# Side-chain substitutions in a minibinder against an EfeO-type cupredoxin-like domain

The surface covered by the binder was made of loops, and it mixed charged side chains with nonpolar ones and exposed backbone groups. It belonged to an EfeO-type cupredoxin-like domain-containing protein from Hyphomicrobiales. All structures and binding effects described here, however plausible, were predictions rather than measurements.

Target sequence: MLALALPAYAAGHAVQIKDMKFNPAKLKVAVGDTITFTNGDGDSRRHTATALDGSFDTGRLAMGENTTVKIAAAGKYDFKFMFHPSTTGTVTAK

Starting binder, 85 residues: QLDEYLKEIKKVKDAEARKDAQQILRSFADYAKGKDAGARPSPFRGYPISEIIAEAEEALEDVKDRPEEAKAIRIMLEYFRRYAQ

Modelled complex:
């Protein structure tokens, strides 16, 4: 009788940064979940996903690079591609 | 110094670009004064000024065909560069 029980631990979520967009741009996660941000653009420019309140920051991701951040506290976290006012996203954690 | 750059940002016609730049300018002023140790860290914490400038310069290139966004970034760069002097 194998693993019919659902995982009782954190889930991983993925966000792609491409064409100046986050996909998905809105996420609902549980506290303790992770989010992996990937620079999906094919050029040499680096991209970031930076929480406006400073709670997480991927740093500058090179082409194809990814970084995983952990959401440690409940709340609403608006994040953006730094200095790009039109490129935003939101994580809601419970 | 912050007040003069906020005054220039008010001239940006795009409301989203203006609001975003105002928030960034206020966060940068706290970083420049070393007041980033509050309850919520600044997005500039831990970055040398040279990296902040480089990211803003890359952003400016990305929005060169969006004049109001470009205008906002140039104003912010002027402040960052003055700080880096």
């Amino acid at each position: 009788m194998l693993a019919l029980a659902l995982p009782a631990y954190a889930a991983g979520h993925a966000v792609q940064i491409k064409d100046m967009k986050f996909n998905p741009a809105k996420l609902k996660v549980a506290v303790g979940d992770t989010i992996t941000f990937t620079n999906g653009d094919g050029d040499s420019r680096r991209h970031t996903a930076t929480a406006l309140d400073g709670s997480f920051d991927t740093g500058r991701l090179a082409m194809g690079e990814n970084t995983t951040v952990k959401i440690a506290a409940a709340g609403k976290y608006d994040f953006k591609f730094m200095f790009h006012p039109s490129t935003t996203g939101t994580v809601t954690a419970k | 110094q912050l007040d003069e750059y906020l005054k220039e940002i008010k001239k940006v016609k795009d409301a989203e670009a203006r609001k975003d730049a105002q928030q960034i300018l206020r966060s940068f002023a706290d970083y420049a004064k070393g007041k980033d140790a509050g309850a919520r860290p600044s997005p500039f914490r831990g970055y040398p000024i040279s990296e902040i400038i480089a990211e803003a310069e890359e952003a400016l290139e990305d929005v060169k065909d969006r004049p109001e966004e470009a205008k906002a970034i140039r104003i912010m760069l002027e402040y960052f560069r003055r700080y880096a002097q």

The starting binder had no reliably modelled position on the target. Each variant was compared with the parent sequence, meaning the best design up to that point.

## D20N and Y47R

D20N with Y47R improved predicted binding, and the variant became the parent sequence. N20, in binder helix 2, hydrogen-bonded to target K80 and the backbone of P85, and rested against that proline. Unlike aspartate, asparagine can donate a hydrogen bond to a backbone carbonyl, a possible reason for the gain. The binder's loop residue R47 only grazed target R60, but neither substitution was tested alone.

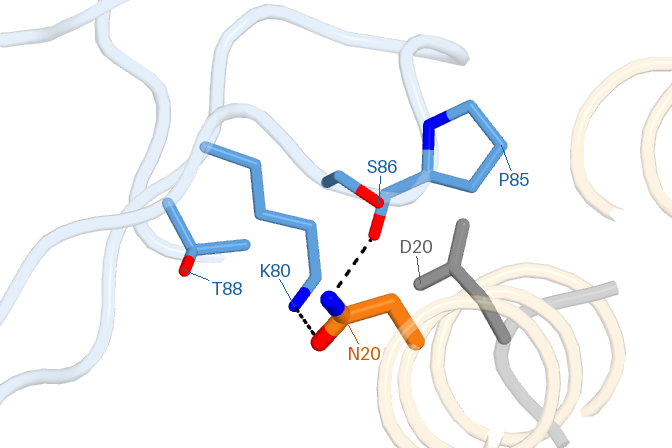
D20N near target K80 and P85, with the old side chain gray, the new one orange and target residues blue. Only one of the repeated predictions is pictured each time, with dashes for its possible hydrogen bonds; some don't hold up in repeat predictions, and the text doesn't count them.

## E55F and I73L

The E55F and I73L variant scored below the parent sequence. In binder helix 3, E55 had formed a salt bridge with target R60. Phenylalanine extended the packing to target T48 and M82 but gave up that charge pair, perhaps a poor exchange. In helix 4, residue 73 switched from target P85 to F83.

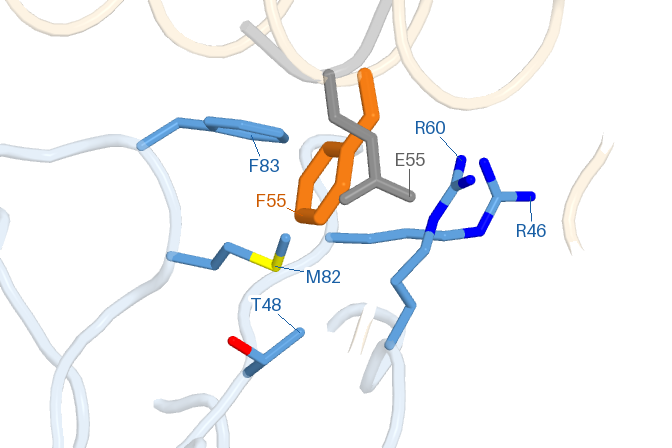
E55F beside target T48, R60, M82 and F83.

## N20Y, I24Q and E69W

Together, N20Y, I24Q and E69W were predicted to be severely damaging, and no dependable pose emerged. Tyrosine probably could not reproduce the hydrogen bonds of N20, while glutamine put a polar group where I24 had packed against target K80 and F83. Tryptophan added bulk where E69 had met target P85.

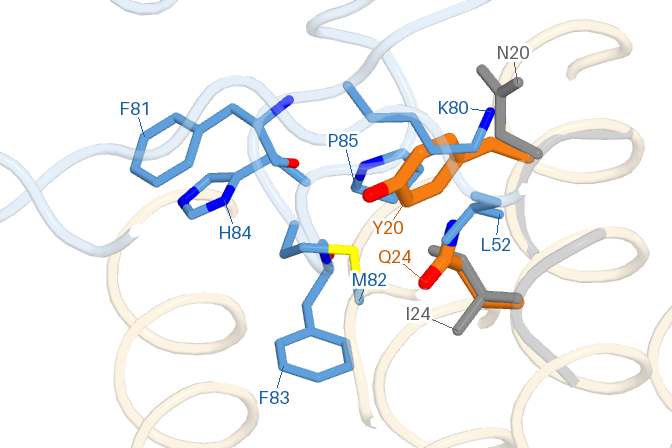
N20Y and I24Q overlaid on the parent's pose, near target K80, F83 and P85.

## R40Y and A56V

R40Y with A56V was expected to hurt, and left the binder's placement uncertain. Its loop residue R40 had lain against target G54 and S55, and A56 against target F83. Branched valine may have crowded that ring, although the loss of arginine could equally have mattered.

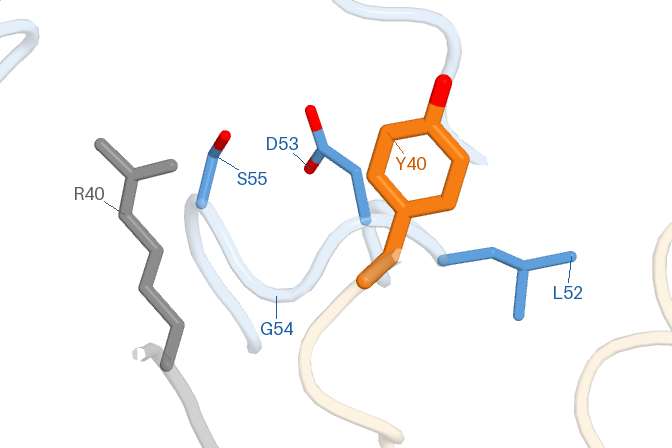
R40Y overlaid on the parent's pose, near target G54 and S55.

## F44M and R47Y

Predicted binding was reduced by F44M and R47Y, with no convincing pose. The binder's F44 had packed against target M82 and F83, which flexible methionine may cover less well than a flat ring. R47Y also undid an earlier substitution, so the cause remained ambiguous.

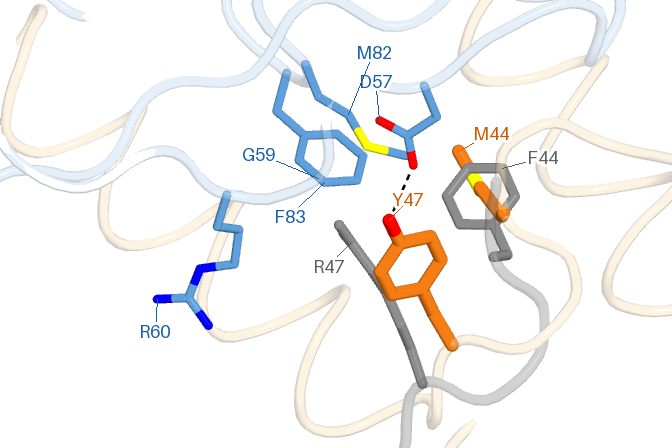
F44M and R47Y with target D57, R60, M82 and F83.

## E51G and A59Q

Combining E51G with A59Q scored below the parent sequence and gave no reliable complex. E51 had only brushed target R60, but glycine tends to destabilize helices. A59 had sat against target F83 and H84, where glutamine may have lacked room.

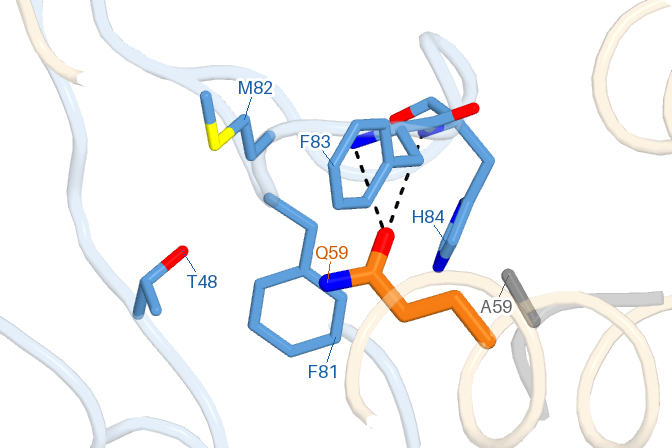
A59Q near target F83 and H84.

## E51D and E55D

E51D and E55D were predicted to be damaging as a pair. D51 gained a salt bridge with target R60, and D55 kept the contacts of E55, so the interface did not explain the decline. Aspartate's lower helix propensity may have weakened binder helix 3.

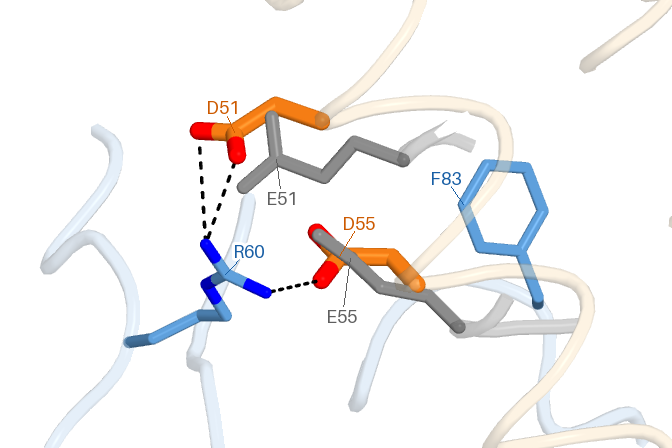
E55D and E51D beside target R60 and F83.

## I24F, P41K and E58K

I24F, P41K and E58K greatly improved predicted binding, and all were carried into the parent sequence. The pose shifted. F24 packed against target M82 and F83, nonpolar partners well suited to a ring, whereas I24 had met K80 and F83. P41 had skimmed target G54, while K41 lay against the oppositely charged D53. K58 packed against target R60, without the former glutamate's salt bridge or its contact with target R45.

Elsewhere, binder N20 gained hydrogen bonds to the backbone of target F83 and H84, and binder S42 formed a backbone-to-backbone hydrogen bond with target G54. Binder E55 lost its packing, and D62 its salt bridge with target R45. With so much rearranged, no single substitution could be credited.

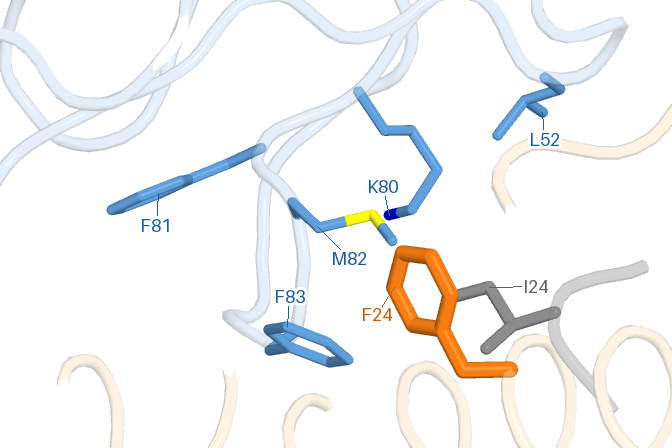
I24F near target K80, M82 and F83.

## D3N and E16N

D3N with E16N was expected to help, and both joined the parent sequence. The contacts offered no explanation. Residue 3, in helix 1, had no lasting target contact in either form, and residue 16 remained at the fringe of target P85. Binder N20 even lost its hydrogen bond to the target H84 backbone.

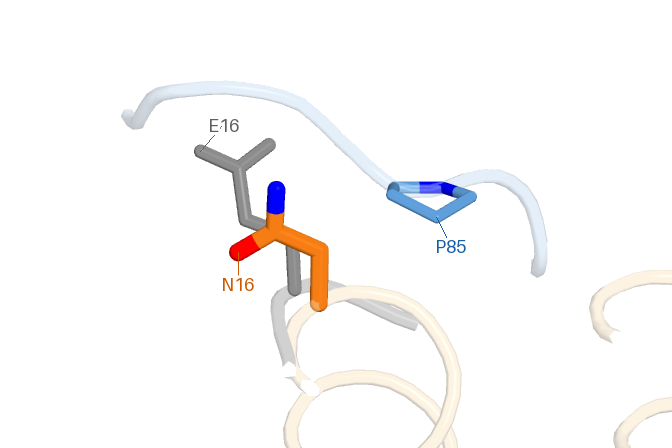
E16N near target P85.

## N20L and D62L

The N20L and D62L variant scored far below the parent sequence and could not be placed reliably. Binder D62 had hydrogen-bonded with target S44 and the R46 backbone, and formed a salt bridge with R60. N20 had hydrogen-bonded to target K80 and the F83 backbone. Leucine's side chain can make no such bonds, a likely source of the loss.

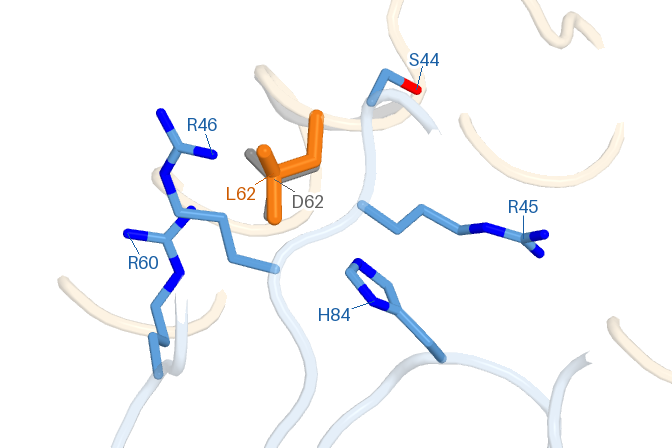
D62L overlaid on the parent's pose, among target S44, R45, R46, R60 and H84.

## A17I, P43H and E69Y

Predicted binding fell steeply with A17I, P43H and E69Y, leaving the pose unresolved. A17 had been marginal to target P85, but P43 had packed against L52 and M82, a nonpolar site that may suit histidine poorly. Tyrosine also removed the charge that had paired binder E69 with target R45.

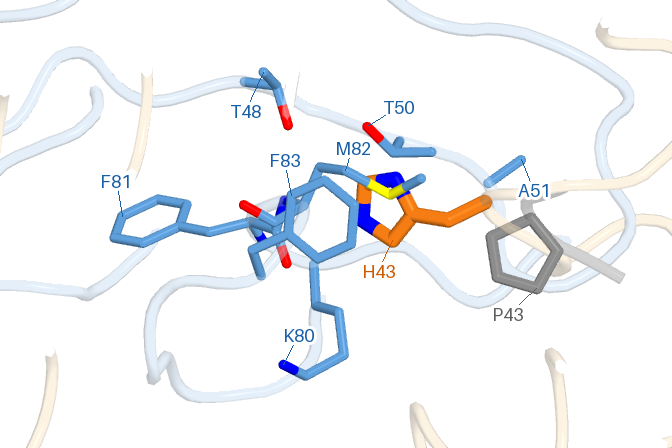
P43H overlaid on the parent's pose, near target T50 and M82.

## K58R and R66E

K58R with R66E was expected to hurt badly. Binder R66 had packed against target R45 despite their like charges, yet the seemingly complementary E66 made no stable target contact. R58 brought its positive charge close to target R60, which may have been repulsive. Binder E55 regained its salt bridge with R60, but D62 lost its hydrogen bonds to target S44 and R46, and binder R45 lost one to the target D53 backbone.

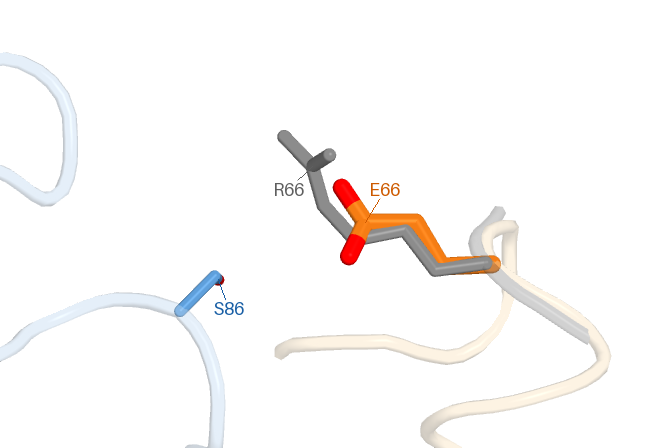
R66E near target S86, with the parent binder overlaid on the variant's pose.

## F24W and E55V

F24W and E55V together were predicted to be highly damaging, with no trustworthy pose. Tryptophan may have been too large for the place F24 held against target M82 and F83. E55 had only slight contact with target R60 and F83, but valine could have destabilized its helix.

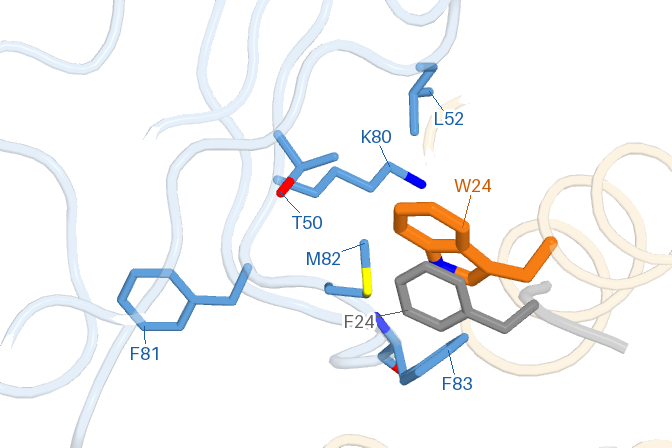
F24W beside target M82 and F83.

## D62E, D65L and R66M

D62E, D65L and R66M sharply reduced predicted binding, and the placement became doubtful. Glutamate kept the charge of D62, but its extra length may have disturbed the polar network. In the following binder loop, D65 had grazed target S44 and R66 had leaned on target R45, and both became nonpolar.

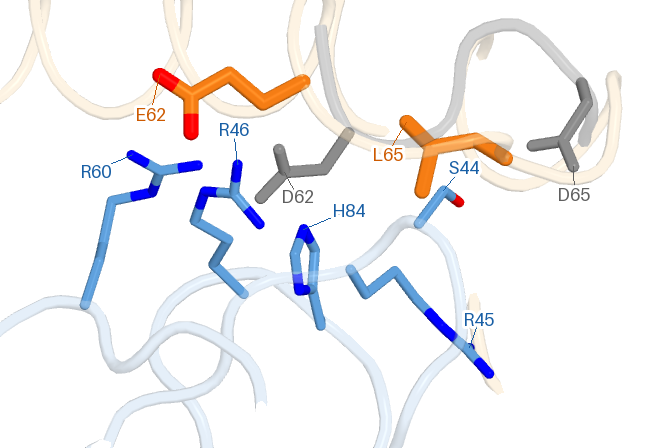
D62E and D65L overlaid on the parent's pose, near target S44, R46 and R60.

## E55D and E69R

Pairing E55D with E69R scored far below the parent sequence and yielded no firm pose. E55 was peripheral, whereas E69 had formed a salt bridge with target R45. Reversing that charge plausibly turned attraction into repulsion, though E55D had also appeared in an earlier unfavorable variant.

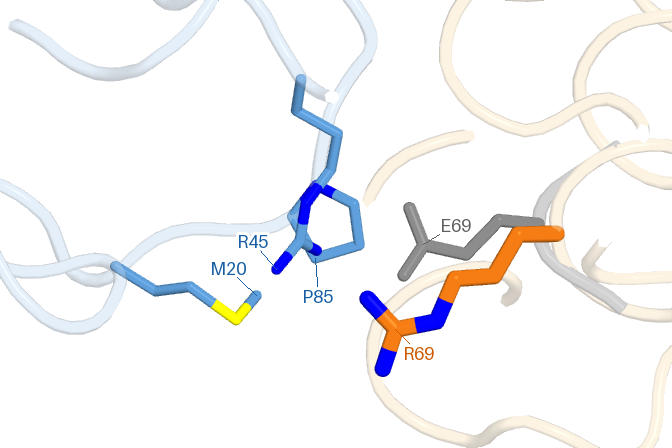
E69R overlaid on the parent's pose, near target R45 and P85.

## S42Y and K58W

S42Y with K58W was expected to hurt greatly, and no clear pose remained. S42 had bonded to target G54 through its backbone, a close approach that tyrosine might obstruct. Tryptophan replaced the flexible lysine lying against target R60 with a bulky, rigid ring.

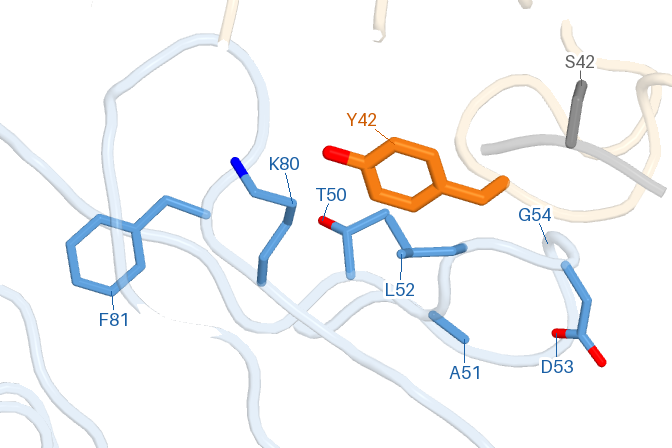
S42Y overlaid on the parent's pose, near target L52, D53 and G54.

## What the predictions favored on this target

The best design carried D3N, E16N, D20N, I24F, P41K, Y47R and E58K. It scored far above the starting binder and had a confidently modelled interface.

Final binder: QLNEYLKEIKKVKDANARKNAQQFLRSFADYAKGKDAGARKSPFRGRPISEIIAEAEKALEDVKDRPEEAKAIRIMLEYFRRYAQ

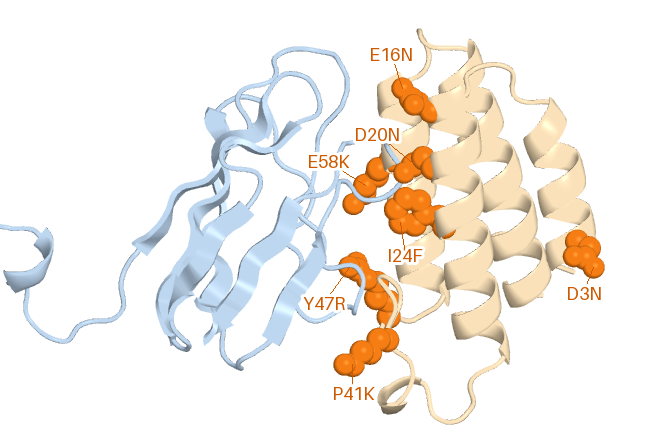
The final complex, with the target pale blue, the binder pale orange and side chains that differ from the start as orange spheres.

The predictions favored nonpolar cover for target L52, M82 and F83. Binder F24 and F44 supplied rings, supported by P43, M76 and F80, while small alanines at 56 and 59 fitted against target F83.

Around that core, they favored short polar side chains: binder N20 for target K80 and the F83 backbone, and D62 for target S44, R46 and R60. Binder E69 paired with target R45, and binder R47 with target D57. Binder K41, S42 and R45 engaged target D53 and G54.

Changes to avoid appeared to include added bulk at binder positions 42, 43, 56 and 59, tryptophan at 24, replacement of N20 or D62, and loss of the acid at 69. Charge matching alone was a poor guide around target R45 and R60. Because substitutions always came in groups, each positional preference remained an inference.